Designing a minibinder against an HNH endonuclease

The target is an HNH endonuclease, or possibly one domain of it.

Target sequence: MDTCLKCGGTFKIEDLCKDSRDRRGYRRRCHPCQAAMTKEANRNSDRDSNVTNRKKRDLIREAKSVPCADCGNKFPYYVMDLDHLPEYEKKFQLGKYLQHKLIDIEEELKKCEAVCANCHRFRTHNRGYKIRE

Starting minibinder: RSLLDVAKELEKEYGKEIEKLFDSDEDEMIKAMVKLYKRFVKKHPEFKKMLEEDPDKFMDELAKKRDPDAMFLLVMIMRVMEQ

Predicted structure:
Amino acid sequence: MDTCLKCGGTFKIEDLCKDSRDRRGYRRRCHPCQAAMTKEANRNSDRDSNVTNRKKRDLIREAKSVPCADCGNKFPYYVMDLDHLPEYEKKFQLGKYLQHKLIDIEEELKKCEAVCANCHRFRTHNRGYKIRE
Amino acid sequence: RSLLDVAKELEKEYGKEIEKLFDSDEDEMIKAMVKLYKRFVKKHPEFKKMLEEDPDKFMDELAKKRDPDAMFLLVMIMRVMEQ
């Protein structure tokens, strides 16, 4: 039994979405919540032109085009991660930004700092979090 | 060499490829990450055993290594984990 992080329900592991990259072999998301999220993302994507998706990409890339908050070096955007600050409630993964509205991405970005991948790994260790493989 | 020097070399050698992969779908990112991992551990066999025994140590050592291939692998792993 494990909890769906989206709805908070408790489910058998067979009722949670499989994820071979996760250490547990599944993600903590029930199939109904995953289906609802996929349908919402598809609906938003179907309404979007290539221009809207370009704006979302540019917004993320601009957010990553600043000096690392920890070391101060300016790296290429793809070396940079957007690290959620622990004092804010995380509403979604910014890695899935194309599945969300532009205004929601802008709001979520206010909860983050840009740090390089190396410093981000160090922050995760200092917070006691373990990165799942 | 510094992390900045490593990042410059990464950009010079792999920049166009990384930019293309950064916005690719999850399946393409995973394939690229696996290919990159296999190439990396062929040159650095100690990392294969490290990953099998202690994935957190693997990530820490990867982040500490001052090598463009290590940085490329780290970037791709972090990006896939955000999916």

All structures and binding outcomes here come from computation, and none has been measured.

Round 1. M59S is predicted to be neutral. In binder helix 4, serine touches target Arg121 as methionine does, while a few hydrophobic contacts from helix 5 shift or drop away. A long side chain seems dispensable here, but the starting sequence remains the working design.

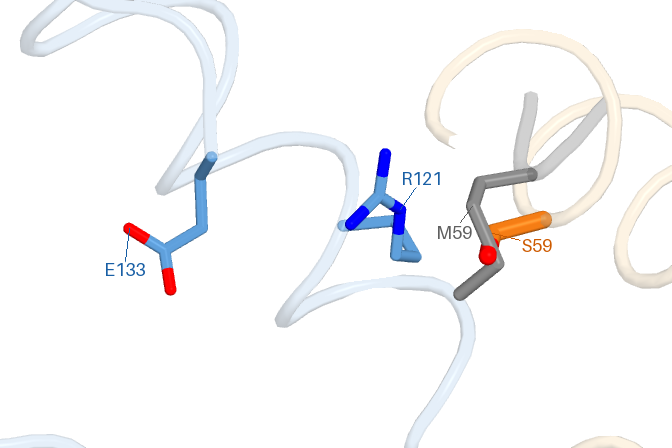
M59S beside target Arg121 and Glu133, with the old side chain gray, the new one orange and target residues blue. The close-ups each come from a single predicted structure, whose polar contacts are dashed; the discussion ignores those that don't recur across predictions.

Round 2. With F22Y+E82Q, predicted binding is stronger. Tyr22 in binder helix 1 keeps the ring contacts with target Tyr77 and Tyr78, and its hydroxyl allows a hydrogen bond to target Lys64. In helix 5, uncharged Gln82 replaces a glutamate that sits close to the like charge of target Asp81. Either the new bond or the relief of repulsion could explain the gain, and both replacements enter the working design.

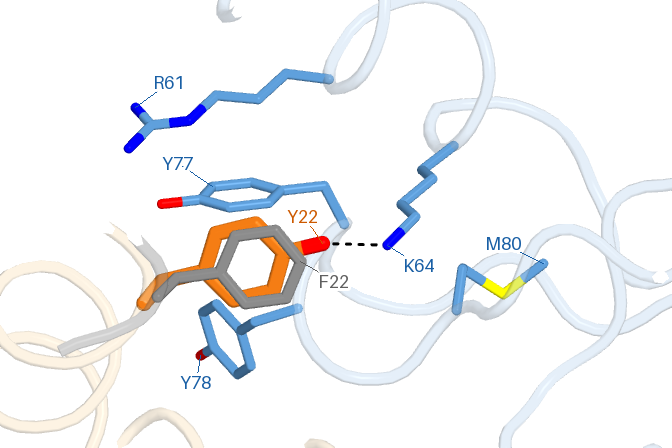
F22Y with target Arg61, Lys64, Tyr77, Tyr78 and Met80.

Round 3. E11A+I18P+Y22S+A63V is predicted to be severely damaging. The model cannot place this binder reliably, so only the old contacts offer clues. Binder Glu11, Ile18 and Tyr22 cover target Pro76 to Tyr78, and Ala63 fits against target Asn118, Arg121 and Phe122. Losing the ring or disrupting helix 1 with proline could each be costly, but the effects cannot be separated. The set is discarded.

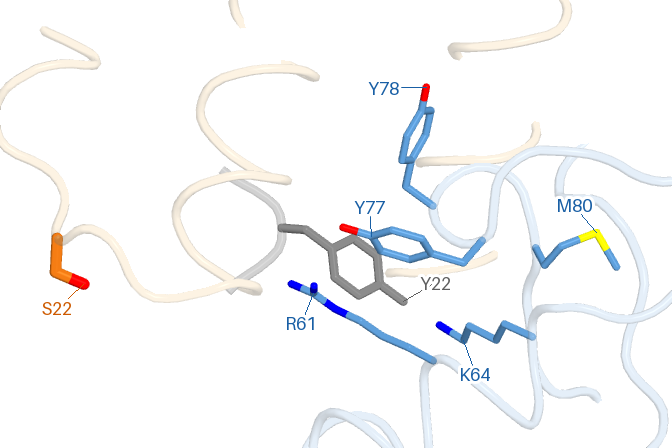
Y22S, with the variant overlaid on the earlier pose, near target Arg61, Lys64, Tyr77, Tyr78 and Met80.

Round 4. I18A is predicted to be beneficial and is kept. Alanine still touches target Tyr78, so the bulk of isoleucine appears unnecessary. The contacts reveal no clear cause, though alanine favors a helix and may fit more easily beside the ring.

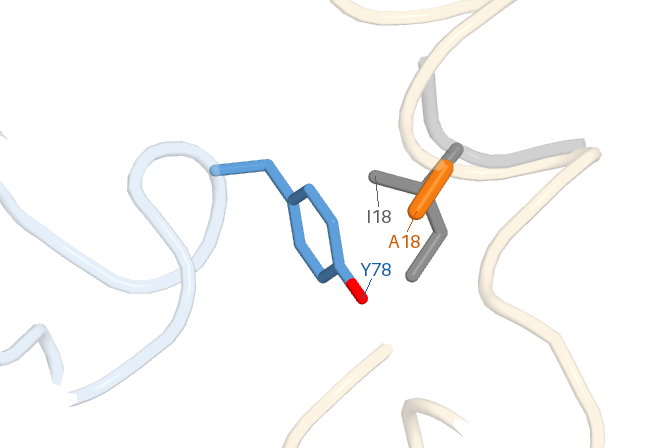
I18A next to target Tyr78.

Round 5. K35R makes the design more likely to bind, by the model. Neither side chain at this helix 2 position has a lasting contact with the target, and the charge is unchanged, so the interface does not explain the gain. Arg35 is carried forward.

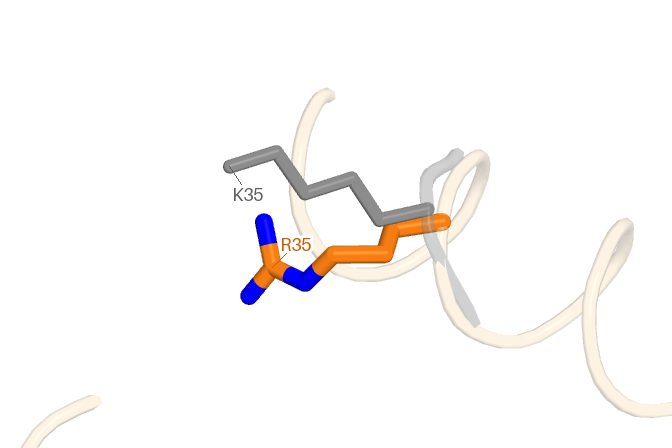
K35R, with no target residue close enough to draw.

Round 6. G15A+R79E is predicted to destabilize the complex greatly, and no dependable arrangement emerges. In the working design, binder Gly15 grazes target Tyr78, and binder Arg79 hydrogen-bonds to that residue's backbone despite lying near positive target Lys64. Glutamate might seem a better partner for the lysine, but it cannot donate that bond. The added methyl at position 15 could also crowd the tyrosine. Neither replacement is retained.

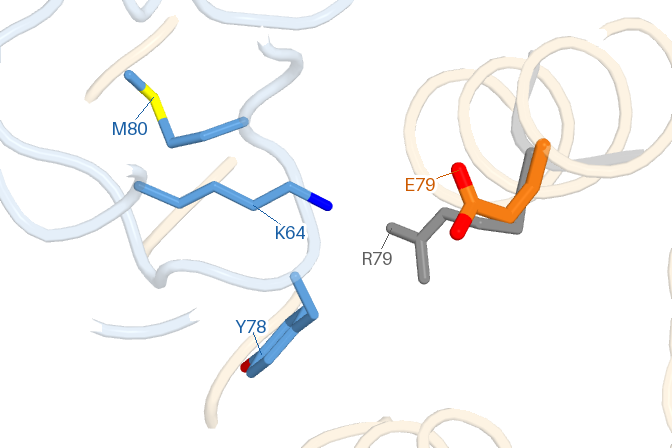
R79E with target Lys64, Tyr78 and Met80.

Round 7. L51F is predicted to be tolerated, with no real gain. Neither leucine nor phenylalanine at this helix 3 position engages the target consistently, which fits the lack of effect. Leu51 stays.

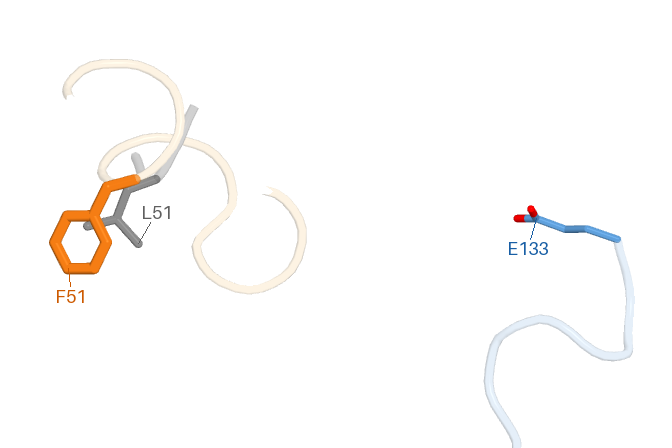
L51F and target Glu133.

Round 8. For Y22W+F58H, predicted binding is much weaker. Trp22 contacts target Ile60, Arg61, Lys64 and Tyr77, but gives up Tyr78 and the hydrogen bond to Lys64. The binder shifts, and its Ala63 and Lys64 lose touch with target Phe122. The larger ring may be displacing it, although polar histidine at position 58, off the interface, could also disturb the fold. The working design stands.

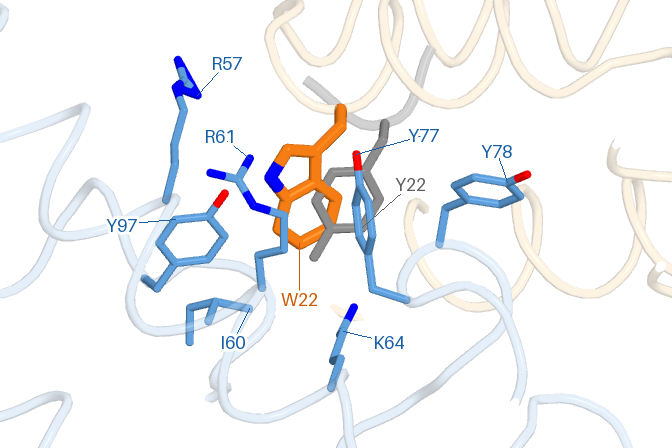
Y22W among target Arg57, Ile60, Arg61, Lys64, Tyr77, Tyr78 and Tyr97.

Round 9. A7G is predicted to be neutral and is not adopted here. Without its methyl group, binder position 7 only brushes target Phe75, and binder Leu4 loses that ring too. Meanwhile binder Asp56 reaches target Lys130, and Asp60 hydrogen-bonds to target His125. Gains along helix 4 may offset the losses along helix 1.

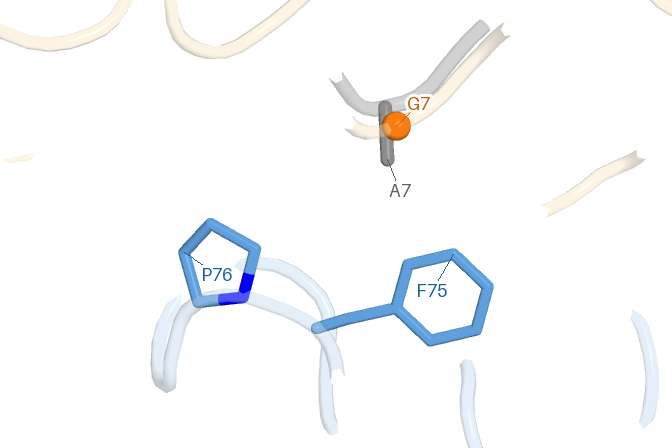
A7G beside target Phe75 and Pro76.

Round 10. L3F+A18G+E19L+V75T leaves the design far less likely to bind, by the model, and its position on the target is uncertain. Binder Leu3 had rested against target Phe75 and Asn118, Ala18 and Glu19 against target Tyr78, and Val75 lightly near target Val79. Altered packing or a helix loosened by glycine may be responsible, but no single cause is isolated. All are dropped.

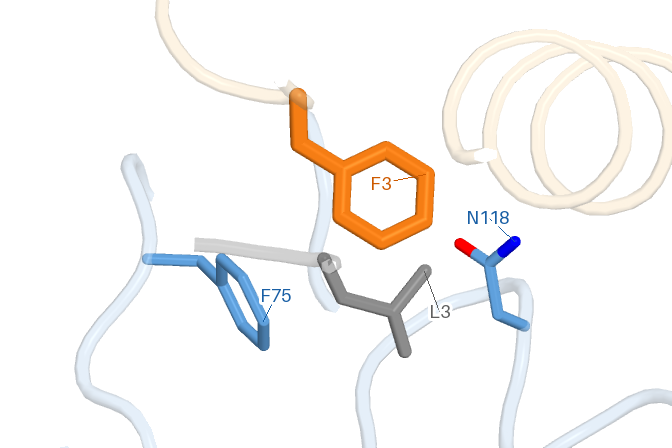
L3F, with the variant superposed on the earlier pose, near target Phe75 and Asn118.

Round 11. K12R leaves predicted binding essentially unchanged. This helix 1 position keeps its positive charge and stays out of regular contact with the target. Elsewhere, binder Gln83 gains a backbone hydrogen bond to target Lys96, while Tyr22 loses some packing against target Lys64. Lys12 remains.

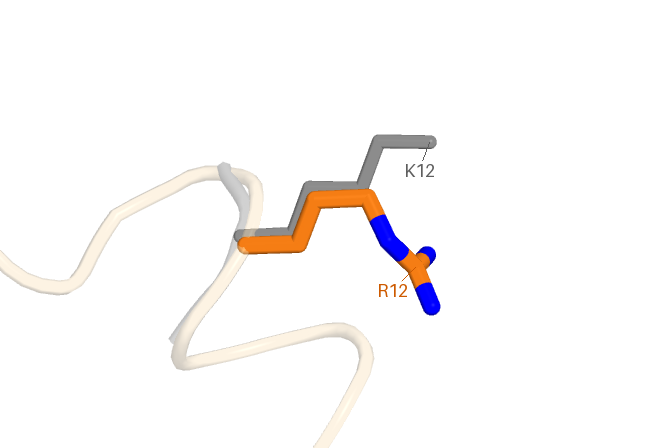
K12R, with no target residue within drawing range.

Round 12. E11L+E19V+Y22F+D23F is predicted to be highly deleterious, with no trustworthy model of the complex. The set removes the hydroxyl that bonds to target Lys64 and the binder Asp23 carboxylate that pairs with target Arg61, along with glutamates touching target Pro76 and Tyr78. Hydrophobic groups plausibly suit this partly basic surface poorly, though the blame cannot be divided. The working design is unchanged.

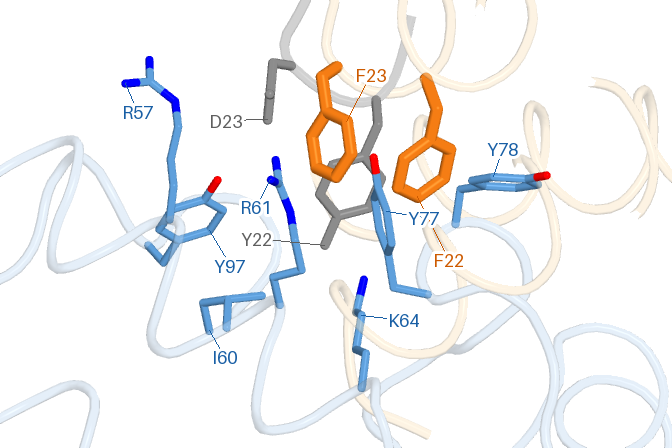
Y22F and D23F, with the variant overlaid on the earlier pose, near target Arg57, Arg61, Lys64, Tyr77, Tyr78 and Tyr97.

Round 13. L4A+A7G+L10F+M59L is predicted to stabilize the complex. Binder Ala4 and Gly7 make only glancing contact around target Phe75, while Phe10 extends from target Tyr78 to Val79. Binder Leu59 keeps target Arg121 and adds Ile131, which binder Pro55 and Asp56 now touch as well. Since A7G alone is predicted to be neutral, the gain probably involves the other replacements, perhaps through this wider hydrophobic coverage. The whole set joins the working design.

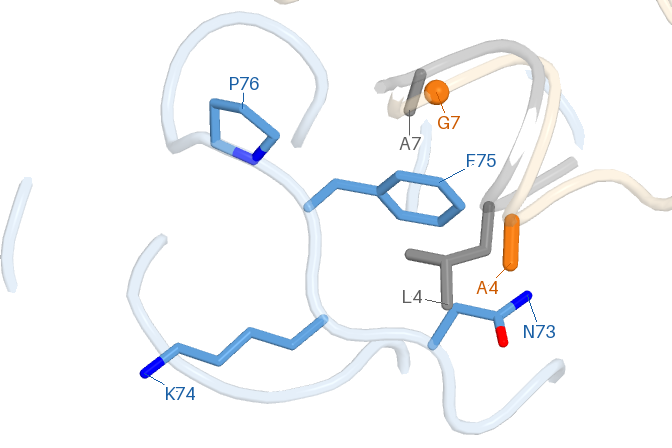
L4A and A7G beside target Asn73, Lys74, Phe75 and Pro76.

Round 14. E11R+D60E+K64E+R79W makes predicted binding far weaker and leaves the docking unresolved. Previously, binder Asp60 forms a salt bridge with target Arg121 and a hydrogen bond with His125, a geometry that the longer glutamate might not reproduce. Binder Glu11 against target Pro76, binder Lys64 against target Phe122, and binder Arg79 at the target Tyr78 backbone also change. Any could contribute, and none of the replacements is kept.

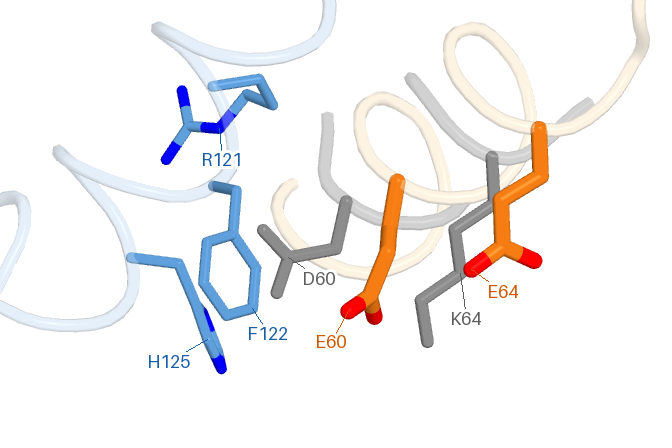
D60E and K64E with target Arg121, Phe122 and His125.

Round 15. E13L+K65F is predicted to be advantageous. Position 13 in binder helix 1 and position 65 in a loop form no persistent target contacts before or after. Both trade charge for hydrophobic bulk, which might affect the binder's own packing, but the contacts give no explanation. Both are carried forward.

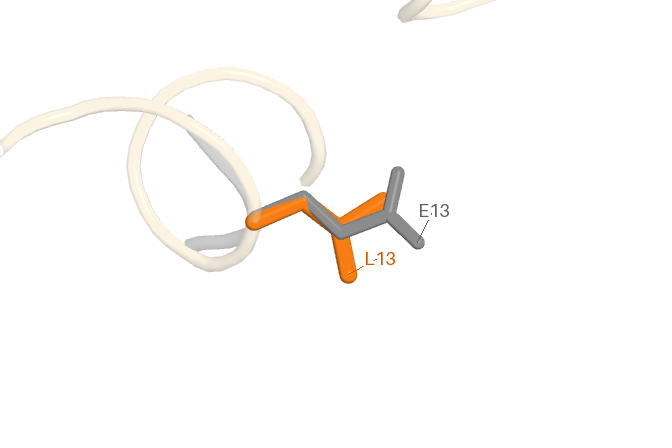
E13L, with no target residue near enough to show.

Round 16. Y22H is predicted to be tolerated, leaving binding about level. Like tyrosine, histidine lies against target Tyr77 and Tyr78 and hydrogen-bonds to target Lys64, suggesting that either polar ring can do the job. Binder Gln82 loses a hydrogen bond to target Asp81, while some packing is gained elsewhere. The working design keeps Tyr22.

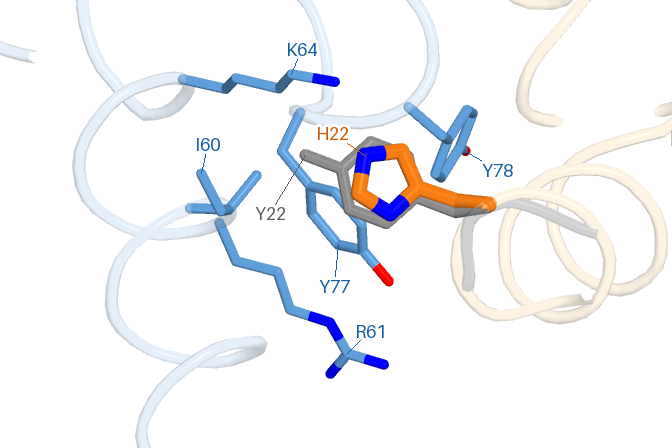
Y22H, with the old binder overlaid on the new pose, near target Ile60, Arg61, Lys64, Tyr77 and Tyr78.

Round 17. P55Q+Q82E is predicted to be very damaging. Binder Glu82 touches target Gly95 but exchanges the hydrogen bond to target Asp81 for a close like charge. Binder position 55 remains at the fringe of the interface, and neighboring Asp56 loses its packing against target Ile131. Repulsion at Asp81 would agree with round 2, although neither round changes position 82 alone. The pair is set aside.

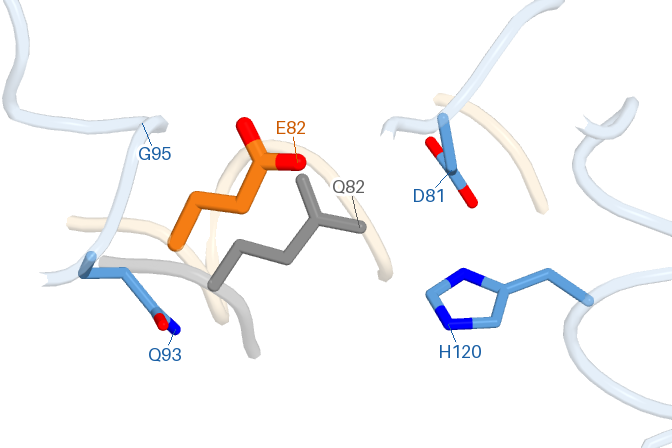
Q82E among target Asp81, Gln93, Gly95 and His120.

Round 18. With A4I+G7W+D56L+K64V, the design is much less likely to bind, by the model. Binder Ile4 meets target Asn73, Val64 keeps target Phe122, and Trp7 spans target Phe75, Val79 and Asn118, hydrogen-bonding to the last. However, binder Leu3 loses target Phe75, and Glu11 loses target Pro76. Binder Leu56 still touches target Ile131 but forfeits the hydrogen bonds and Arg121 salt bridge of aspartate. The added bulk apparently cannot compensate, and the set is not adopted.

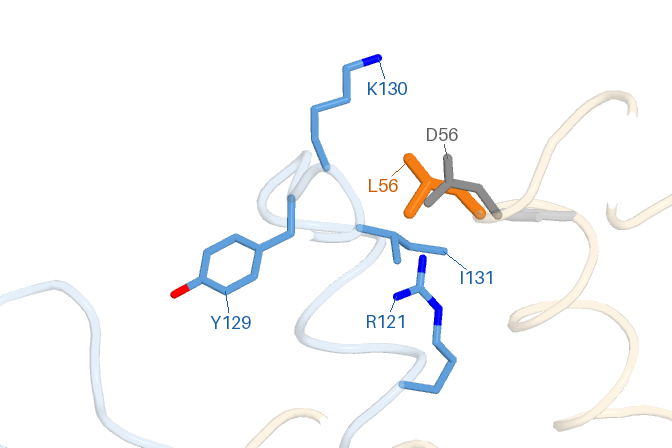
D56L with target Arg121, Tyr129, Lys130 and Ile131.

Round 19. L3N+A18R is predicted to destabilize the complex severely, and the model settles on no reliable placement. Polar asparagine replaces the leucine lying against target Phe75 and Asn118, while long, charged arginine replaces the alanine beside target Tyr78. Lost hydrophobic contact, crowding or both could be responsible. Neither replacement is kept.

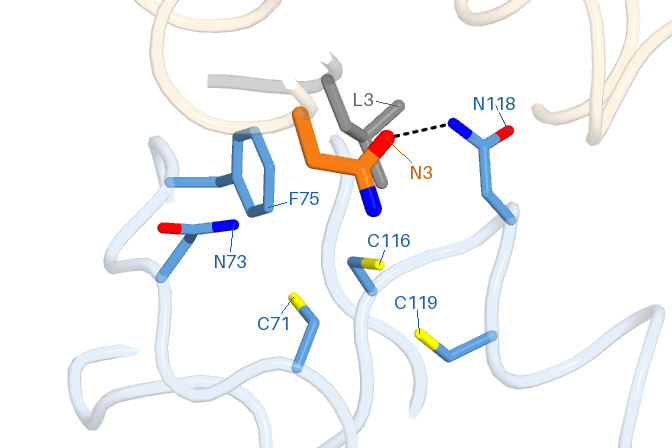
L3N, with the variant superposed on the earlier pose, near target Cys71, Asn73, Phe75, Cys116, Asn118 and Cys119.

The best design overall is the working design from round 15, which carries L4A+A7G+L10F+E13L+I18A+F22Y+K35R+M59L+K65F+E82Q. Its interface is modelled confidently, and its predicted binding is far stronger than at the start.

Final minibinder: RSLADVGKEFEKLYGKEAEKLYDSDEDEMIKAMVRLYKRFVKKHPEFKKMLEEDPDKFLDELAKFRDPDAMFLLVMIMRVMQQ

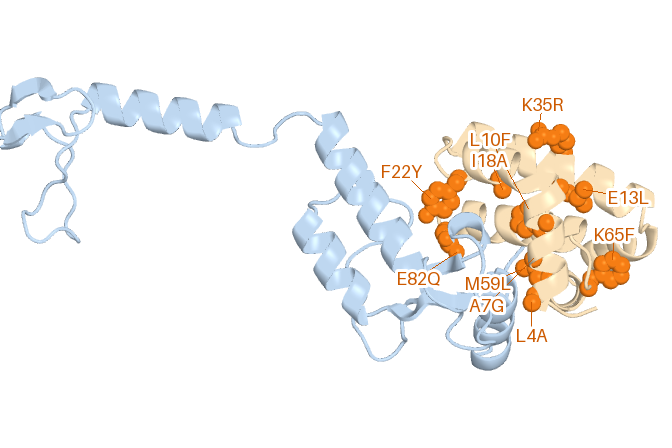
The final complex, with the target pale blue, the binder pale orange and side chains that differ from the start as orange spheres.

The predictions favor a binder whose helix 1 covers the target's stretch from Phe75 to Val79, with hydrophobic Leu3 and Phe10, a small alanine at 18, and tyrosine or histidine at 22 to bond with target Lys64. They favor acidic side chains opposite the target's arginines: binder Asp23 at Arg57 and Arg61, and binder Asp56 and Asp60 at Arg121. Binder Leu59, Ala63, Leu74 and Met78 supply nonpolar contact around target Ala117 to Phe122 and Ile131. In helix 5, the favored design has Arg79 bonding to the target Tyr78 backbone and uncharged Gln82 beside target Asp81.

The predictions argue for avoiding a negative charge at binder position 82, loss of those aspartates or Arg79, a polar residue at 3, proline or arginine at 18, and tryptophan at 7 or 22. These cautions all come from combined replacements, so each is less certain than the predicted preference for alanine over isoleucine at 18 or the tolerance of histidine at 22.